Q: Which surface does this nanobody cover on its target, a Thoeris anti-defense Tad2 family protein from Limosilactobacillus?

The target sequence is: MKISEAIEKAEKAGTNRGIRQTTKWEDLRIVPTDTDKCCLVYEGDKLLSSRWNPKKEDLVADDWTLA

The starting nanobody is: DVQLVESGGGLVQAGGSLRVSCAASGRTSSLSYTGWFRQAPGKEREFVAAIRLSRGSTYYADSVKGRFTISRDSAKNTVYLQMNSLKPEDTAVYYCAAVTSFVISKEEFYRKANYWGQGTQVTVSS

Structure prediction before any mutation:
Amino acid sequence: MKISEAIEKAEKAGTNRGIRQTTKWEDLRIVPTDTDKCCLVYEGDKLLSSRWNPKKEDLVADDWTLA
Amino acid sequence: DVQLVESGGGLVQAGGSLRVSCAASGRTSSLSYTGWFRQAPGKEREFVAAIRLSRGSTYYADSVKGRFTISRDSAKNTVYLQMNSLKPEDTAVYYCAAVTSFVISKEEFYRKANYWGQGTQVTVSS
């Protein structure tokens, strides 16, 4: 699904696990926020970065799903 | 300045098990991931499994998930692939590979792999 749909569904699920791409490592997940924490990058339960830096190909991809 | 040497390949009957090993030597502290690819005759080299050495996170191709286990022995600088419930379709040359950078996918692993072993033959008879 597209990134915006994946974010919407992940928020409705209420798990706080965010979204992932099916073509990337399965434990690599993005947690979007509406706060100054921005979009968080996790490897499993470990925070890797508080600054997700996507490429254009990631933003337009159709490989997003719930983490 | 890193050498990878696979061992443990052989002939096994379908349903059997085999463990292959990848011994790393040289500047092994530079490695970020070690993993396995395989190539069957007439097919392209395909991803099998990888381990992120710093955290122990493991990743598998869908075709081997639940049957194969990648692990490491940090003291020996060796990565293992335990292959259970083997099928004739698992017949291939198994190559060890390693990368020195963070990667986000199996495709990036393959593209950026700095070091490759010589391969070890695994043959699964029906």

A: It covers a target loop carrying K24, W25, E26 and D27, along with strand residues L28, E43, K46 and L48. The binder surrounds target W25 with Y33 from CDR1, Y59 from CDR2, framework F47, and V103, K106 and F109 from CDR3. Binder R52 and R55 form salt bridges with target E43, and binder K65 forms one with target E26. All structures and binding effects here are computed, not measured.

Q: With that as the parent sequence, what comes of Y to R at position 33 plus S to R at position 57?

A: Predicted binding is much weaker. In the parent sequence, Y33 rests against target W25, while S57 in CDR2 only grazes target D27 and E43. The candidate cannot be placed reliably on the target, so contacts offer no explanation, and neither substitution can be blamed alone.

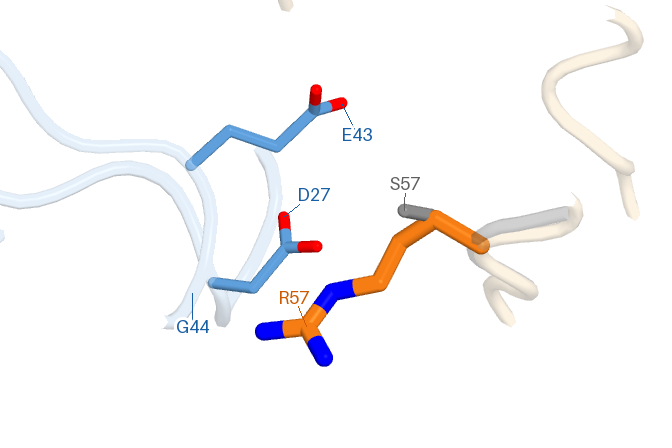
S to R at position 57 is overlaid on the parent's pose, with the old side chain gray, the new one orange, and target D27, E43 and G44 blue. Only one of the repeated predictions is pictured each time, with dashes for its possible hydrogen bonds; only those that persist from model to model count as bonds in the text.

Q: What about Y to L at position 59?

A: Predicted affinity falls sharply. The binder's tyrosine lies against target W25 and D27 and hydrogen bonds to D27 and E43. Leucine has neither the ring nor the hydroxyl, a plausible cause, although its own placement is uncertain.

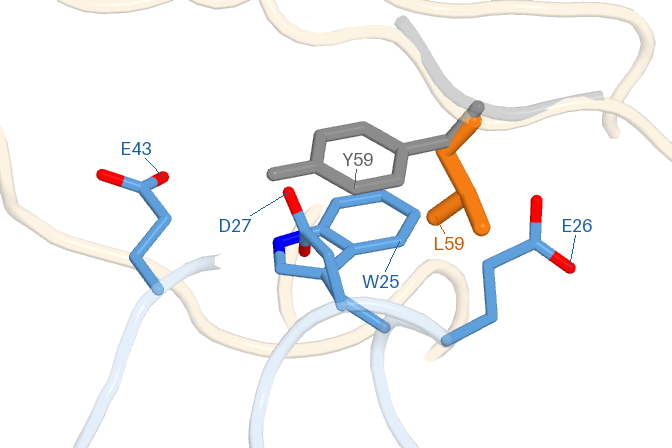
Y to L at position 59 is overlaid on the parent's pose near target W25, E26, D27 and E43.

Q: And Y to R at position 33 with F to L at position 109?

A: The pair brings a large predicted loss. Both original rings touch target W25, from CDR1 and CDR3 respectively. No dependable arrangement of the new complex emerges, and the two effects cannot be separated.

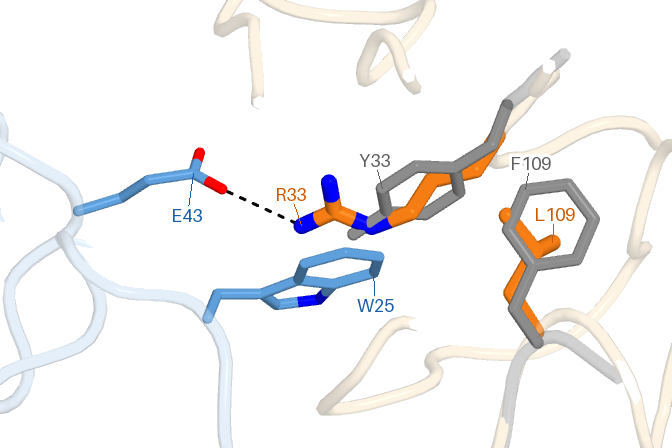
Y to R at position 33 and F to L at position 109 appear with target W25 and E43.

Q: How does S to D at position 32 fare alongside I to E at position 104?

A: Predicted affinity rises, and both enter the parent sequence. Position 32 in CDR1 has no consistent target contact before or after. In CDR3, E104 keeps isoleucine's packing against target K24 and L28 and its backbone hydrogen bond with W25. It adds a salt bridge to target K24, though it also approaches the like-charged D58. The bridge may help, but neither substitution is tested alone.

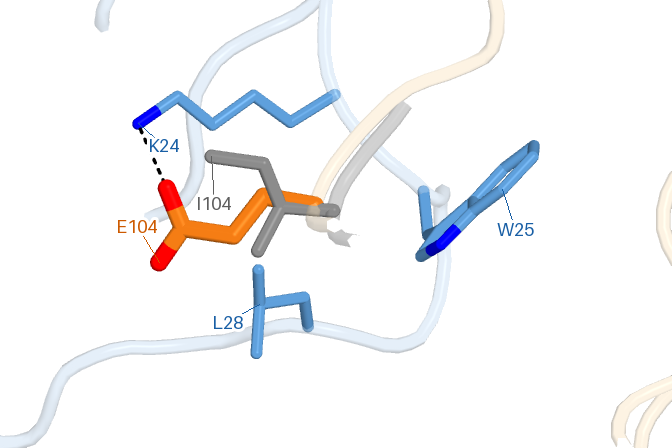
I to E at position 104 is shown with target K24, W25 and L28.

Q: What follows from Y to N at position 33 and Y to F at position 59?

A: Predicted binding is greatly reduced. The short N33 scarcely reaches target W25. F59 still touches that tryptophan but, lacking a hydroxyl, loses the hydrogen bonds to target D27 and E43. Binder R55 also loses its salt bridge to target E43. Any of these changes could contribute.

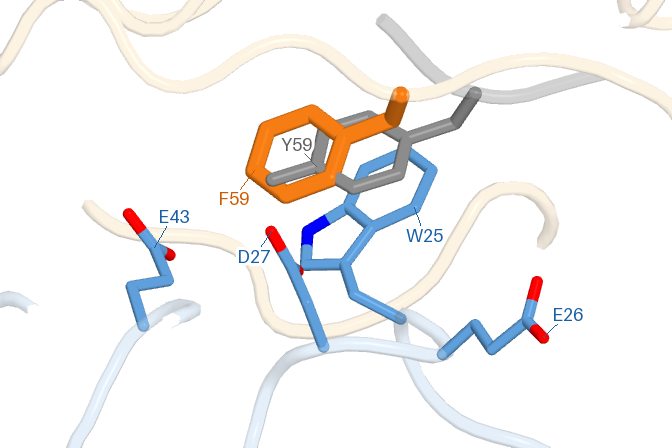
Y to F at position 59 is shown with target W25, E26, D27 and E43.

Q: What about E to G at position 104 with K to L at position 112?

A: Predicted affinity decreases. Glycine keeps the backbone hydrogen bond with target W25 but gives up the K24 salt bridge and the packing against K24 and L28. Binder F109 also leaves target W25, while binder E108 gains a bridge to target K55. Position 112 in CDR3 makes no lasting contact either way. Lost packing is a possible cause, though not an isolated one.

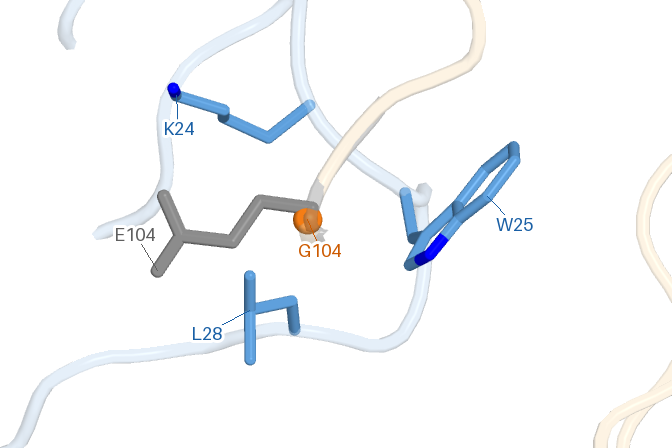
E to G at position 104 appears beside target K24, W25 and L28.

Q: What does S to R at position 57 do by itself?

A: Predicted binding is stronger, and R57 joins the parent sequence. Serine's hydrogen bond to target E43 gives way to packing against D27 and E43 and a salt bridge with D27. A long, positive side chain appears to suit this acidic patch, even though binder Y59 loses its hydrogen bond to target E43.

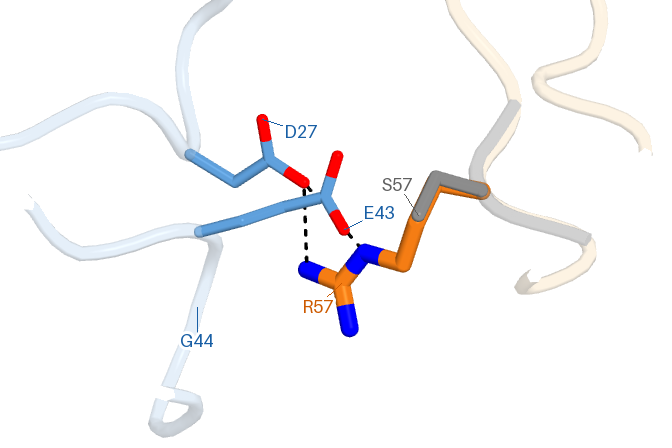
S to R at position 57 is shown with target D27, E43 and G44.

Q: And E to T at position 104?

A: Predicted binding is essentially unchanged, so E104 stays. Threonine retains the backbone hydrogen bond with target W25 and the contact with L28, but no longer engages K24. Binder Y33 gains a hydrogen bond to target W25. The salt bridge therefore seems dispensable in this setting.

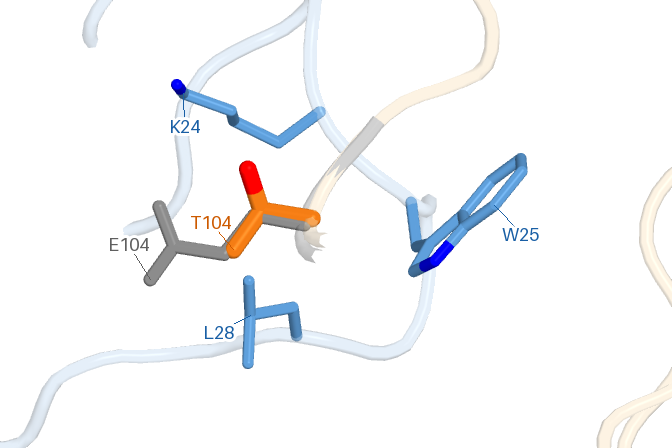
E to T at position 104 is drawn with target K24, W25 and L28.

Q: How about K to W at position 106?

A: Predicted affinity holds about level, and lysine is kept. Either side chain at this CDR3 position leans on target W25, and binder Y33 again gains a hydrogen bond to it. Lysine's hydrocarbon stretch may already supply the useful packing.

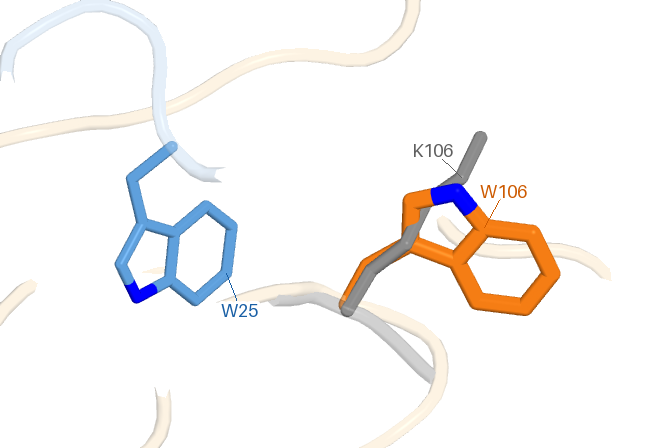
K to W at position 106 appears beside target W25.

Q: What happens with R to K at position 57 plus S to V at position 105?

A: Predicted affinity falls steeply. In the parent sequence, R57 bridges to target D27, and S105 in CDR3 touches target K24. Lysine keeps the charge with less reach, and valine replaces a hydroxyl with branched hydrocarbon. Without a trustworthy structure, which matters remains open.

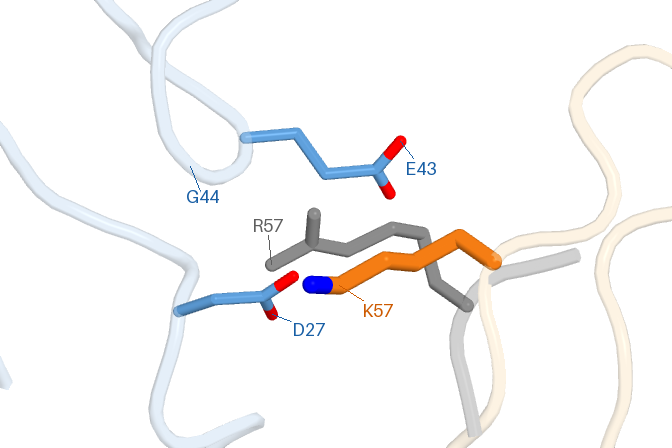
R to K at position 57 is shown with target D27, E43 and G44.

Q: What about R to N at position 52?

A: There is no clear predicted gain or loss, and R52 stays. Asparagine at this CDR2 site gives up both the packing and the salt bridge with target E43. Binder R55 and R57 still engage that glutamate, which may make another arginine unnecessary.

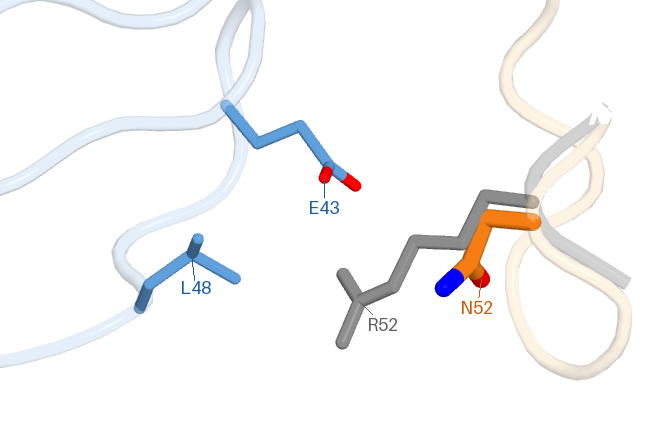
R to N at position 52 is drawn with target E43 and L48.

Q: And Y to N at position 59?

A: Predicted binding is weaker. Asparagine still touches target W25 but loses tyrosine's packing and hydrogen bond with target D27. It is polar, yet probably too short to serve both residues.

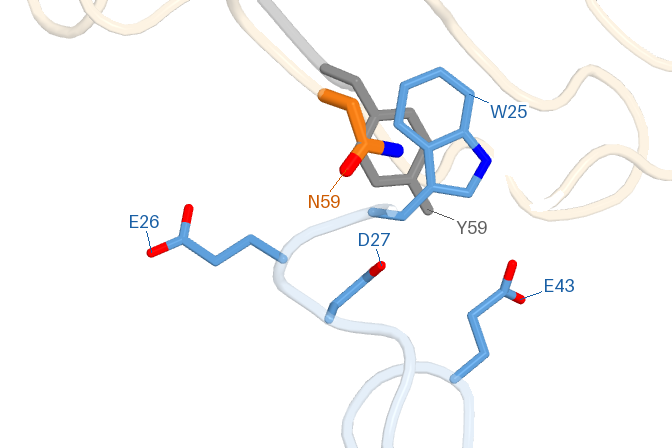
Y to N at position 59 appears with target W25, E26, D27 and E43.

Q: What does F to K at position 102 do?

A: It gives a predicted loss. The CDR3 phenylalanine sits against target L48, which lysine only brushes. Some CDR2 contacts also disappear, including the packing of binder R57 against target D27. A hydrophobic ring likely suits the leucine better than a flexible, charged chain does.

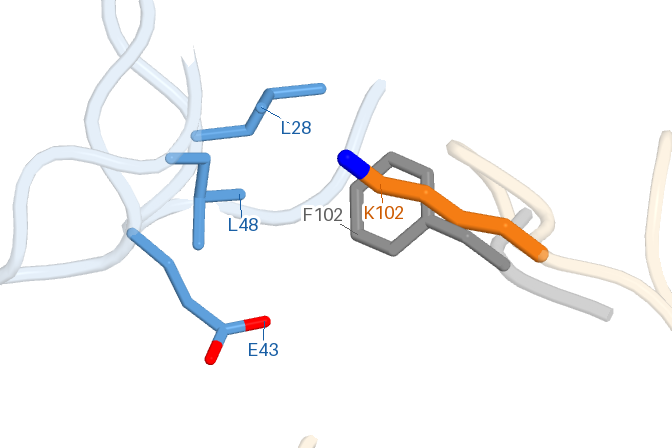
F to K at position 102 is shown with target L28, E43 and L48.

Q: How does R to Y at position 57 fare?

A: Predicted affinity decreases greatly. Tyrosine contacts target E43 and G44 and hydrogen bonds to the E43 backbone, but the D27 salt bridge is gone. Binder Y59 also switches its hydrogen bond from target D27 to E43. Those new bonds apparently cannot replace the hold on D27.

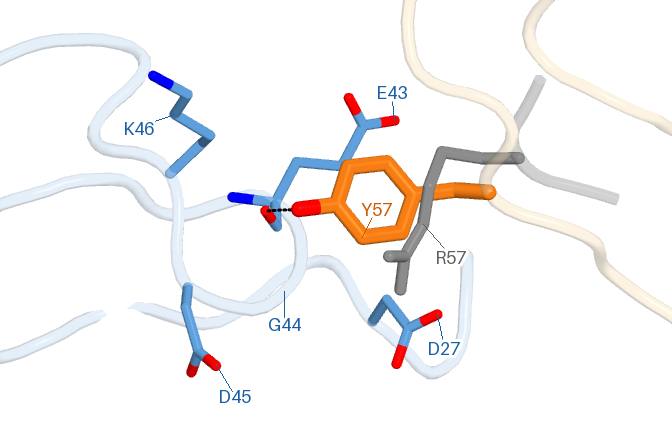
R to Y at position 57 is drawn with target D27, E43, G44, D45 and K46.

Q: What about Y to F at position 59 alone?

A: Predicted binding is far weaker. The ring stays against target W25, but the hydrogen bond and packing with target D27 vanish, as does the packing of binder R52 against target E43. Since only a hydroxyl is removed, this is the cleanest sign that the group matters.

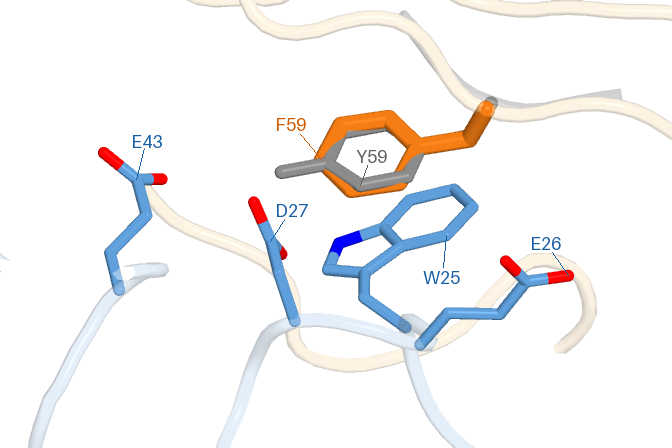
Y to F at position 59 appears beside target W25, E26, D27 and E43.

Q: And Y to L at position 59 in the present parent sequence?

A: Again the predicted loss is large. Leucine touches target W25 but abandons D27. Binder Y33 also loses target W25, and binder R52 and R55 loosen their contacts with target E43. Hydrophobic contact alone seems insufficient at position 59.

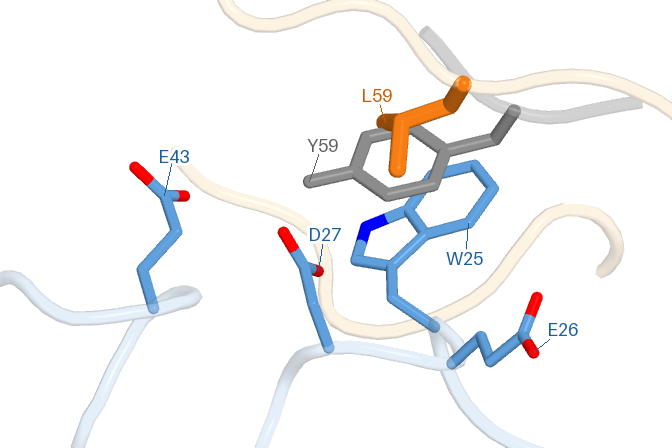
Y to L at position 59 is shown with target W25, E26, D27 and E43.

Q: What does Y to R at position 33 do on its own?

A: Predicted binding is improved, and R33 is carried forward. Arginine lies against target W25 as tyrosine does, while binder V103 stops packing there, so the contacts do not explain the gain. The first candidate also has R33 and R57, yet shows a large predicted loss. It differs only in lacking D32 and E104, suggesting that the arginine pair depends on one or both.

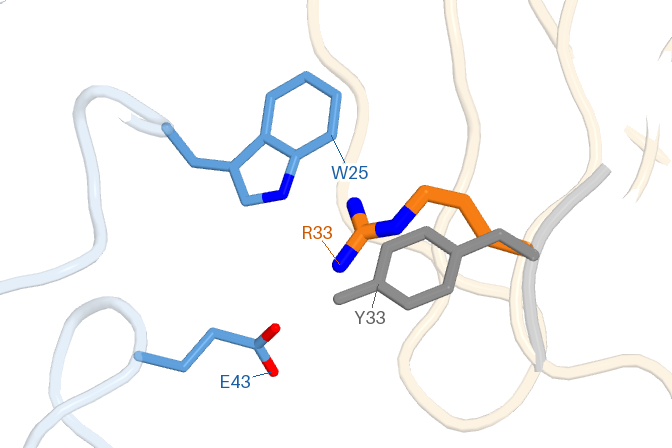
Y to R at position 33 is drawn with target W25 and E43.

Q: How about E to P at position 107?

A: Predicted affinity falls a long way. The glutamate only skims target T23, and the candidate has no reliable placement. Proline restricts the backbone and removes an amide hydrogen, so it may distort the CDR3 stretch that holds target W25.

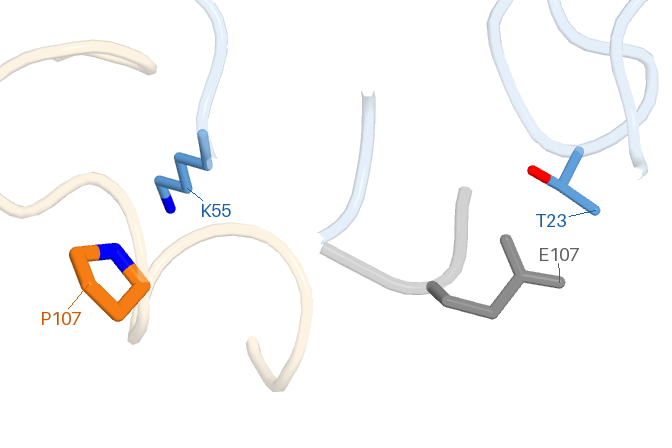
E to P at position 107 is overlaid on the parent's pose near target T23 and K55.

Q: What comes of R to K at position 55 with K to D at position 106?

A: Predicted binding is severely reduced. Binder R55 in CDR2 lies along target E43 and K46, bonding to both the side chain and the backbone of E43, while binder K106 rests on target W25. The shorter replacements might disturb either site, but the new complex is too uncertain to tell.

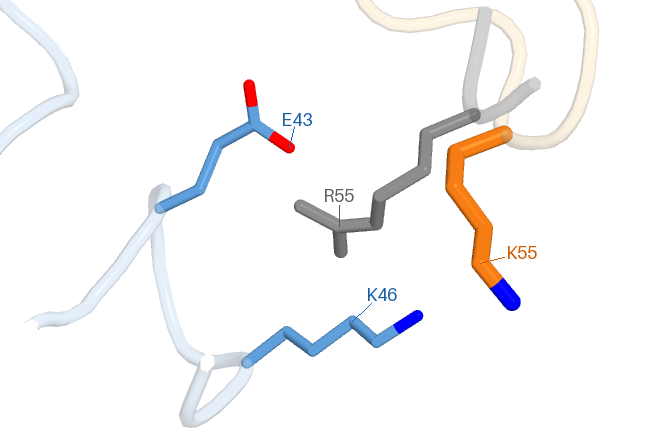
R to K at position 55 appears with target E43 and K46.

Q: Which candidate is best overall?

A: It combines S to D at position 32, Y to R at position 33, S to R at position 57 and I to E at position 104. Its predicted binding is much stronger than the starting nanobody's, and its interface is modelled with confidence.

Its sequence is: DVQLVESGGGLVQAGGSLRVSCAASGRTSSLDRTGWFRQAPGKEREFVAAIRLSRGRTYYADSVKGRFTISRDSAKNTVYLQMNSLKPEDTAVYYCAAVTSFVESKEEFYRKANYWGQGTQVTVSS

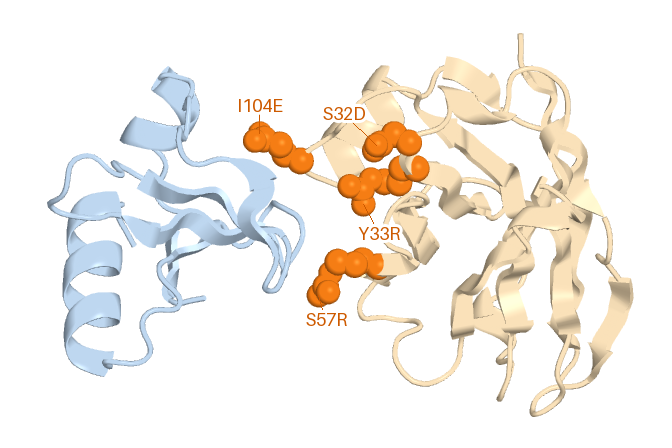
The whole final complex shows the target in pale blue and the binder in pale orange, with side chains that differ from the start as orange spheres.

Q: What does this target want from a binder?

A: The predictions favor enclosing target W25 while holding the nearby D27. Binder position 59 does both and calls for tyrosine, with its ring and hydroxyl, over phenylalanine, leucine or asparagine. Position 57 favors arginine, which reaches target D27 with an opposite charge. Binder R55 engages target E43, whereas the bridge from binder R52 appears expendable.

In CDR3, they favor a hydrophobic ring at position 102 against target L28 and L48, and a backbone that lets positions 103 and 104 hydrogen bond to target W25. Glutamate or threonine serves at 104, and lysine or tryptophan at 106. Binder F47, F109 and R33 complete the packing around target W25, though R33 shows a predicted benefit only alongside binder D32, R57 and E104. The predictions argue against giving up target D27, putting lysine at 102 or proline at 107, and assuming that a substitution behaves alike in every parent sequence.